# Mutational analysis of a minibinder against an archaeal PIN domain protein

The starting design was a 63-residue helical minibinder, modelled with its first two helices and nearby loops resting against a PIN domain-containing protein from Archaeoglobales. All structures and binding effects described here were computed, and experiments would be needed to confirm them.

Target sequence: MYPDTDVILSQIKEKDWLKDIVKRKLESIDEEFVTSAITIVECQIVLVREFGRDEAVKVPERIKELGVMILPLSKEVLEISSDLLERYPKLNVFDSIHLAHVVHEGERILSTDRLFDEVENIVRVDPLK

Starting binder sequence: MSEEDEELIRRFIEIYVKSERGEPPDEEELEIAAQAARYFLDNGYKDPWSDPRFRELWREYVA

Structure prediction before any mutation:
């Protein structure tokens, strides 16, 4: 299962409006969790802006404490992400990388973003259900 | 906004504030909170504070 950045942020931030809902969903999933090395960067950008550098430096440890494995940005993943970025103009660069990992690993993405339902070969799981 | 939607937002605020004060939601409260989350996201809001109606009710509650 590939939790997206917002799902991970909901668990590593001290306060988040989805924290309790997502926590119950994560506890119900009997699968290994994986994310991207780019997720660390995304989380750090958010936390530097909102809470300062001291919180941002903790991101890699907090992601691992959630039991989420971190996948490297391989050349193959980045080639898939470039194809997705070309084919789907609505995807931003970060989302194209997340979906590239999902395709490459044969995972499902845990996300509230209904845009991913428009992407071929992506299976989205709704964390609110 | 319907009265049903307003009541849903007020219940979410109540549940969220209690959780922040250290009273975690029970299963029924989590279902209400999930329903509220679907409401905000289905209406195109990134979070509840992006909704002007939520901001009005939030201001009333926390004032």
């Amino acid at each position: 299962m590939y939790p997206d950045t917002d799902v991970i942020l909901s668990q590593i931030k001290e306060k988040d409006w989805l924290k309790d809902i997502v926590k119950r969903k994560l506890e119900s999933i009997d699968e290994e969790f994986v994310t991207s090395a780019i997720t660390i960067v995304e989380c750090q950008i958010v936390l530097v802006r909102e809470f300062g550098r001291d919180e941002a430096v903790k991101v890699p440890e907090r992601i691992k404490e959630l039991g989420v494995m971190i996948l490297p940005l391989s050349k193959e993943v980045l080639e898939i992400s470039s194809d997705l970025l070309e084919r789907y103009p609505k995807l931003n660069v970060f989302d194209s990388i997340h979906l590239a990992h999902v395709v490459h690993e044969g995972e499902r993405i845990l996300s509230t973003d209904r845009l991913f339902d428009e992407v071929e070969n992506i299976v989205r799981v709704d964390p609110l259900k | 906004m319907s009265e049903e939607d307003e009541e849903l937002i007020r219940r979410f605020i109540e549940i969220y504030v209690k959780s922040e004060r250290g009273e975690p939601p029970d299963e029924e409260e989590l279902e209400i909170a999930a329903q509220a989350a679907r409401y905000f996201l289905d209406n195109g809001y990134k979070d509840p504070w992006s909704d002007p109606r939520f901001r009005e009710l939030w201001r009333e509650y926390v004032a």

The target's Trp17 lay among the binder's Phe12, Tyr16, Ala37, Phe40, Leu41, Asp47 and Pro48. Helix 2 of the binder also reached the target's Asp20, Ile21, Arg24, Thr112, Arg114 and Leu128. Each new design was made from, and compared with, the best one so far, termed the template. Mutations always refer to the binder.

## Leu41Met

Leu41, in helix 2, packed against the target's Trp17 and Thr112. The methionine design scored below the template, although it kept both contacts and added the target's Leu18 and Leu128. Branched leucine may fit this site better than a longer, more flexible side chain.

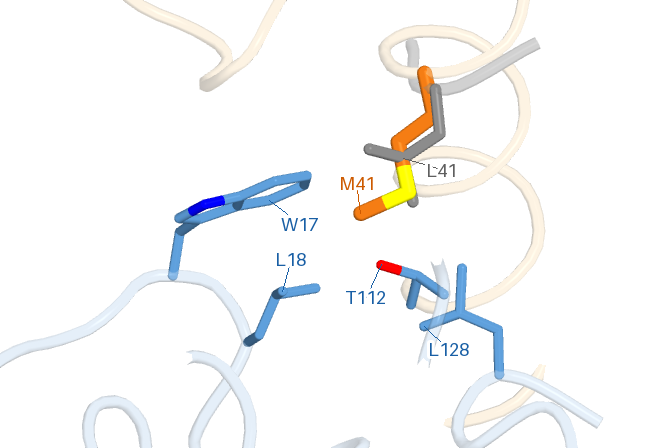
Leu41Met beside Trp17, Leu18, Thr112 and Leu128, with the old side chain gray, the new one orange and target residues blue. Dashes in these pictures mark polar contacts in a single prediction; the text follows the consensus of the predictions, so the two can differ.

## Asp47Glu

Asp47, in the loop after helix 2, lay against the target's Trp17. Lengthening it to glutamate left predicted affinity essentially unchanged, and the template was kept. Glu47 offered the same charge and made the same contact.

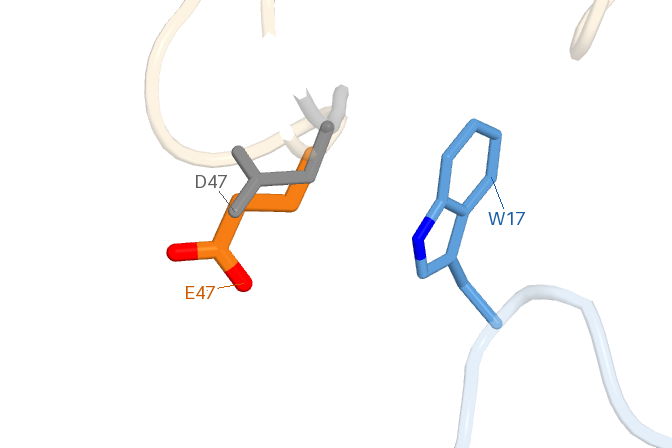
Asp47Glu beside the target's Trp17.

## Glu7Ala + Glu31Asp

Glu7, in helix 1, had no stable contact with the target, while Glu31, in helix 2, only grazed its Arg24. This design scored above the template and replaced it. Ala7 stayed clear of the target, but Asp31 formed a salt bridge with Arg24, which also gained a backbone hydrogen bond with the binder's Glu27. The shorter acid may have met the arginine more favorably, though neither mutation was tested alone.

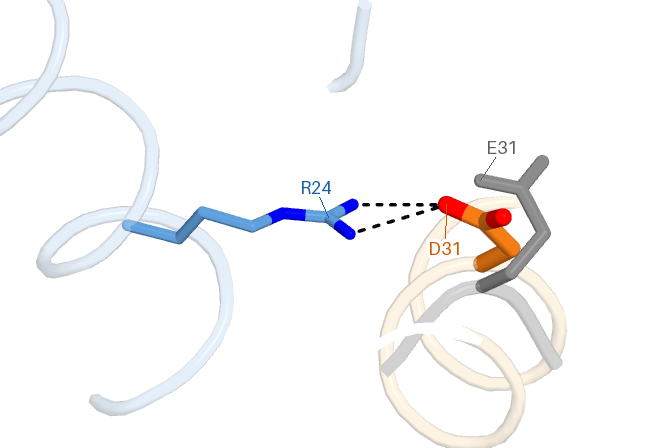
Glu31Asp beside the target's Arg24.

## Leu41Lys + Pro48Ala

Leu41 and the loop residue Pro48 both touched the target's Trp17, with Leu41 also meeting Thr112. Together, these mutations were expected to reduce affinity sharply, and no reliable binding pose emerged. A charge in a largely nonpolar site, the loss of proline's rigid ring, or both could have been responsible.

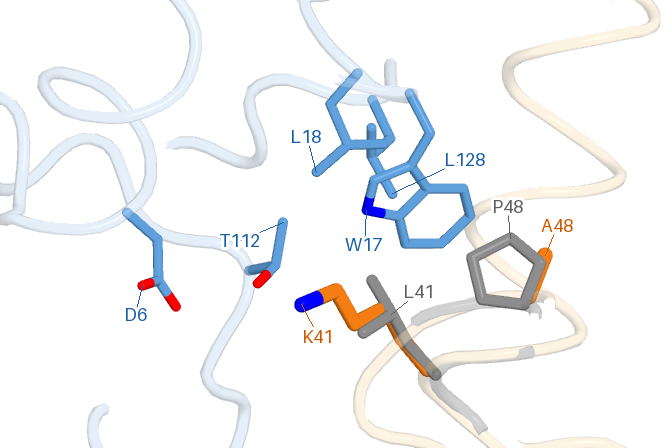
Leu41Lys + Pro48Ala with the target's Asp6, Trp17, Leu18, Thr112 and Leu128.

## Gln35Ala

Gln35, in helix 2, made no lasting contact with the target. The alanine design scored about level with the template and was not adopted. Ala35 made none either, suggesting that this position contributed little.

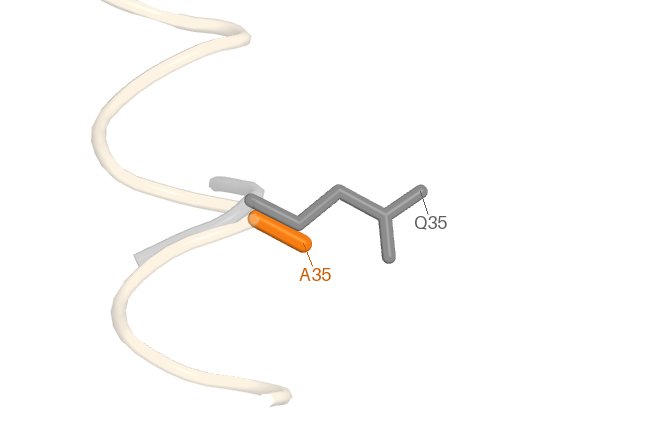
Gln35Ala, with no target residue near enough to be drawn.

## Asp42Val

Asp42, at the end of helix 2, formed a salt bridge with the target's Arg114. With valine there, the design scored far below the template. Val42 hardly reached Arg114, and the binder's Arg38 lost its packing on that residue. Arg38 also escaped the like charges of the target's Arg114 and Arg124 and hydrogen-bonded to the backbone of Leu128, but this apparently could not offset the missing salt bridge.

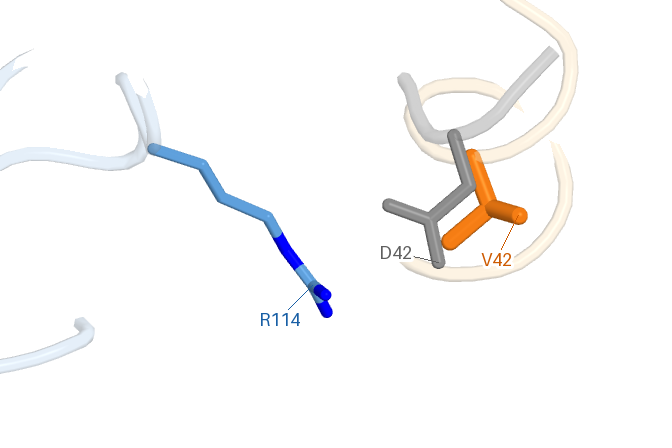
Asp42Val beside the target's Arg114.

## Asp47Glu

Asp47, resting on the target's Trp17, was again changed to glutamate, now in the template carrying Ala7 and Asp31. No appreciable change in affinity was predicted. Glu47 preserved the tryptophan contact, so the two acids appeared interchangeable.

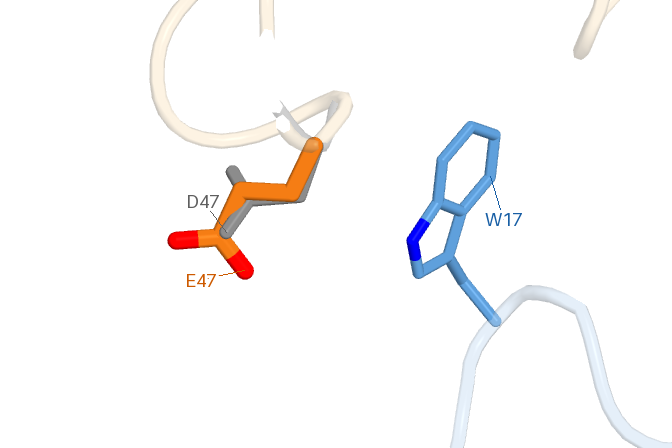
Asp47Glu next to the target's Trp17.

## Leu41Val

Valine shortened the side chain with which Leu41 spanned the target's Trp17 and Thr112. The mutation was expected to reduce affinity. Val41 retained only Thr112, while the binder's Arg38 lost its packing on the target's Arg114 and its proximity to Arg124. With methionine also disfavored, the site seemed to require leucine's particular reach and shape.

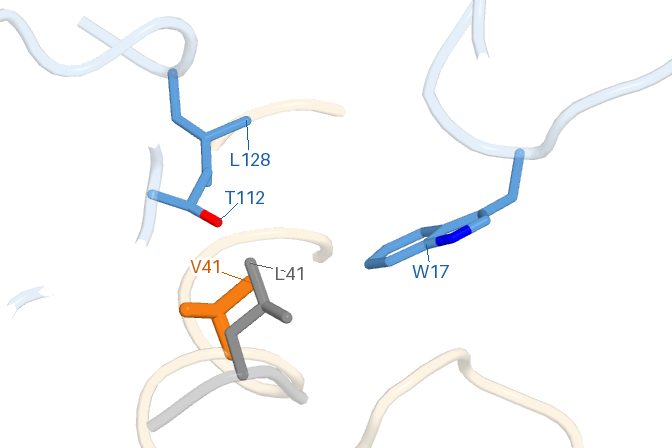
Leu41Val with the target's Trp17, Thr112 and Leu128.

## Ala34Leu + Asp47Phe

Ala34, in helix 2, brushed the target's Ile21 and Leu128, and Asp47 adjoined its Trp17. Enlarging both gave a design that scored far below the template and could not be placed confidently on the target. Crowding was a plausible cause, but it could not be assigned to either mutation.

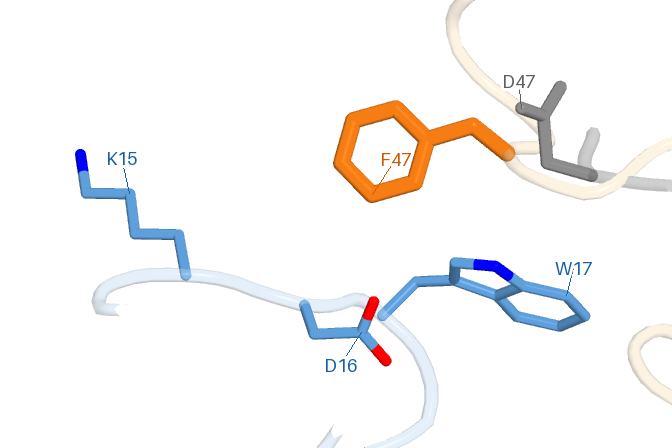
Asp47Phe with the target's Lys15, Asp16 and Trp17.

## Ala33Met

Ala33, in helix 2, sat against the target's Ile21. The methionine design scored much the same as the template, which remained in place. Met33 still touched Ile21, but the binder's Leu30 no longer did, and its Arg38 shifted away from the target's Arg114 and Arg124. The extra bulk may simply have traded one contact for another.

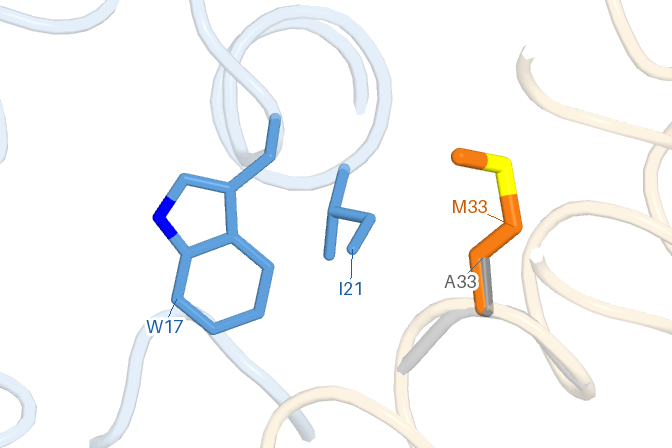
Ala33Met with the target's Trp17 and Ile21.

## Asp47Glu + Arg59Ala

Asp47 bordered the target's Trp17, whereas Arg59, in helix 3, had no persistent target contact. The pair had little effect on computed affinity and was not carried forward. Glu47 again met Trp17 and Ala59 stayed out of contact, consistent with an undisturbed interface.

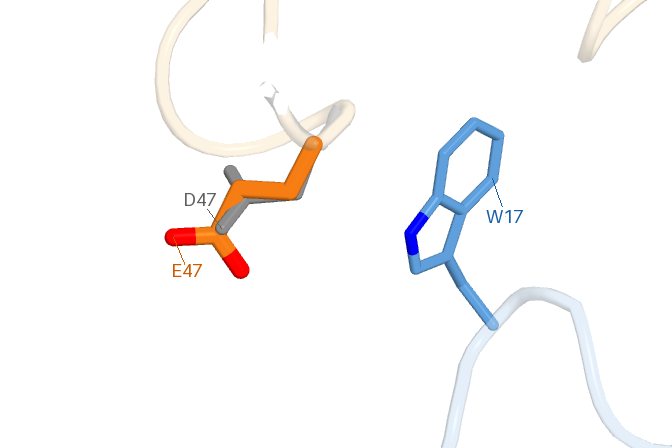
Asp47Glu alongside the target's Trp17.

## Leu30Asp

Leu30, early in helix 2, packed against the target's Asp20, Ile21 and Arg24. Aspartate here was expected to reduce affinity greatly. Asp30 packed on Arg24 and formed a salt bridge with it, but lost the other two contacts, and the backbone hydrogen bond between the binder's Glu27 and Arg24 disappeared. The new ion pair probably could not repay the lost nonpolar packing, particularly with the target's acidic Asp20 nearby.

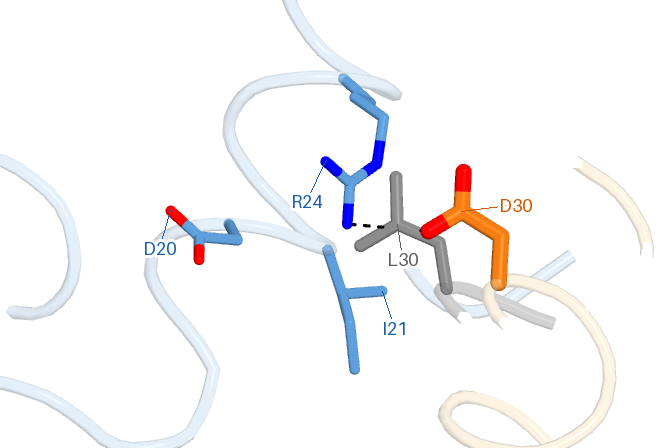
Leu30Asp with the target's Asp20, Ile21 and Arg24.

## Asp51His

Asp51, in the loop before helix 3, did not steadily touch the target. The histidine design scored above the template and became the new one, retaining Ala7 and Asp31. His51 made no steady contact either, so the contacts did not explain the gain. An indirect effect on loop shape or charge was possible.

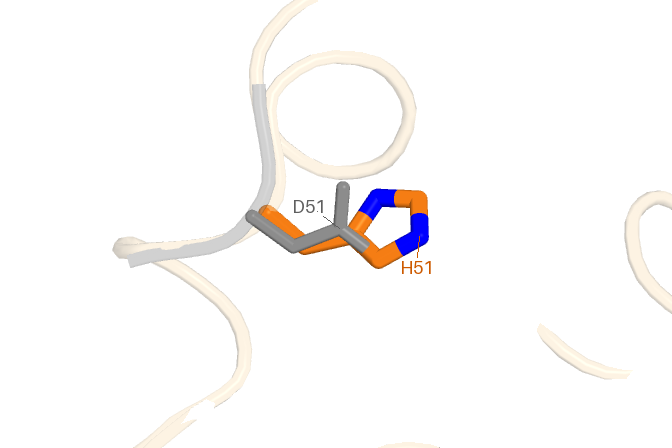
Asp51His, with no target residue close enough to be shown.

## Tyr16Leu + Asp31Tyr

Tyr16, in helix 1, packed on the target's Trp17, and Asp31 was paired with its Arg24. The double mutant scored below the template. Leu16 still met Trp17, but Tyr31 had no stable partner, and the binder's Glu27 lost its backbone hydrogen bond with Arg24. This fitted a role for the Asp31 salt bridge, although removing the aromatic ring at position 16 may also have mattered.

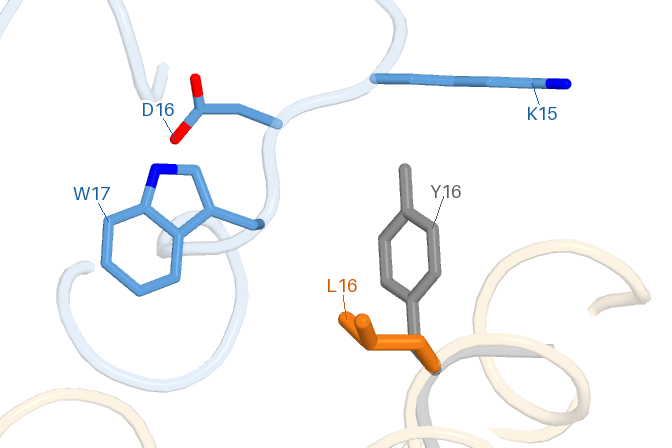
Tyr16Leu with the target's Lys15, Asp16 and Trp17.

## Leu8Ala + Asp42Glu

Leu8, in helix 1, lay outside the interface, while Asp42 held the salt bridge to the target's Arg114. These mutations were expected to reduce affinity. Ala8 made no contact, and Glu42 scarcely touched Arg114 despite keeping the charge. The binder's Tyr16 and Arg38 picked up the target's Asp16 and Lys129, respectively, while Ala37 lost the target's Leu128 and Arg38 left the vicinity of Arg114. The salt bridge may have depended on aspartate's length, though Leu8Ala could also have weakened the binder's fold.

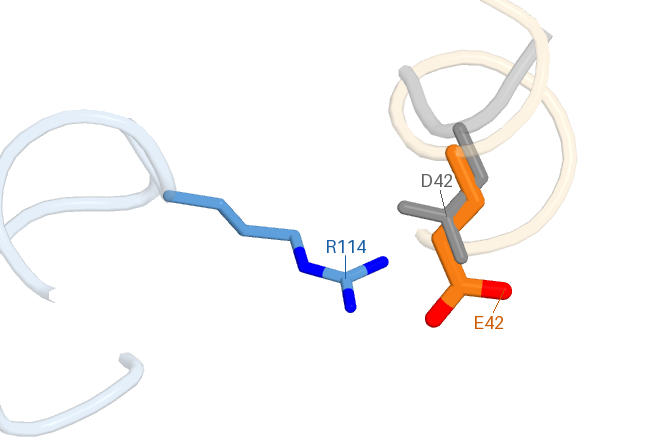
Asp42Glu beside the target's Arg114.

## Ala37Val

Ala37, in helix 2, nestled between the target's Trp17 and Leu128. Valine at this position scored below the template. It kept both contacts and added the target's Leu18 and Ile21, and the binder's Ala34 now packed on Ile21 too. The branched side chain may have crowded a snug site, and valine is also less suited to helices than alanine.

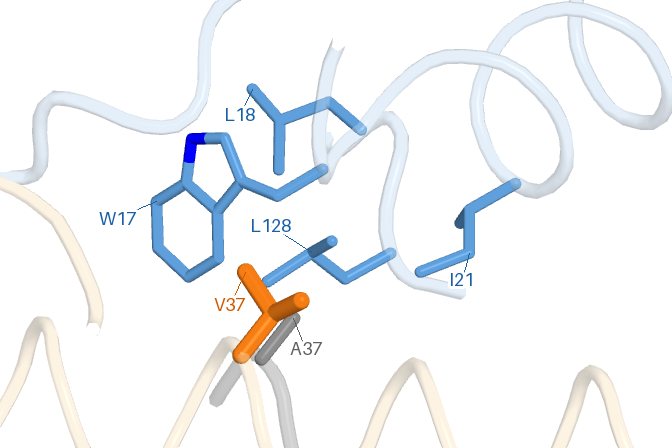
Ala37Val with the target's Trp17, Leu18, Ile21 and Leu128.

## Leu41Ser + Pro48Arg

Polar residues replaced Leu41, which touched the target's Trp17 and Thr112, and Pro48, which also touched Trp17. The design scored far below the template, and its pose was too uncertain to assign contacts. As with Leu41Lys + Pro48Ala, losing nonpolar cover around the tryptophan was the likely cause, with the share of each mutation unresolved.

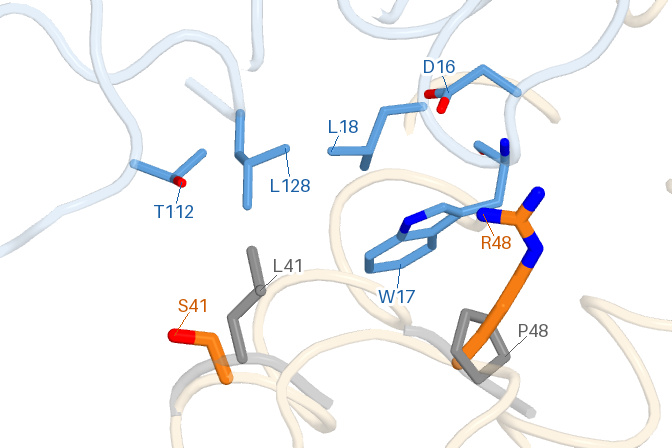
Leu41Ser + Pro48Arg laid onto the template's pose, with the target's Asp16, Trp17, Leu18, Thr112 and Leu128.

## The final design and the target's preferences

The best design carried Glu7Ala + Glu31Asp + Asp51His. It scored above the starting design and had a confidently predicted interface.

Final binder sequence: MSEEDEALIRRFIEIYVKSERGEPPDEEELDIAAQAARYFLDNGYKDPWSHPRFRELWREYVA

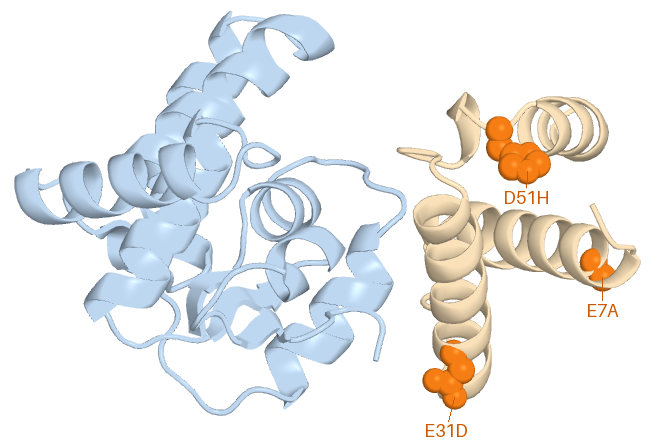
The final complex, with the target pale blue, the binder pale orange and side chains that differ from the start as orange spheres.

The predictions favored a close-fitting, mostly nonpolar cradle for the target's Trp17, formed in the final binder by Phe12, Tyr16, Ala37, Phe40, Leu41, Asp47, Pro48 and Trp49. Within it, they preferred leucine at 41 and small alanine at 37, and accepted either acid at 47. Binder position 30 was best left as leucine against the target's Ile21, while position 33 tolerated alanine or methionine. Around this core, short acids suited the target's arginines, with Asp42 facing Arg114 and Asp31, supported by Glu27, facing Arg24. Histidine at 51 was favored for reasons that remained unclear.

The predictions argued against giving up either aspartate's salt bridge, placing an acid at 30, replacing Leu41 and Pro48 together, or enlarging positions 34 and 47 together. Extra contacts from Met41 or Val37 did not make up for what appeared to be a poorer fit.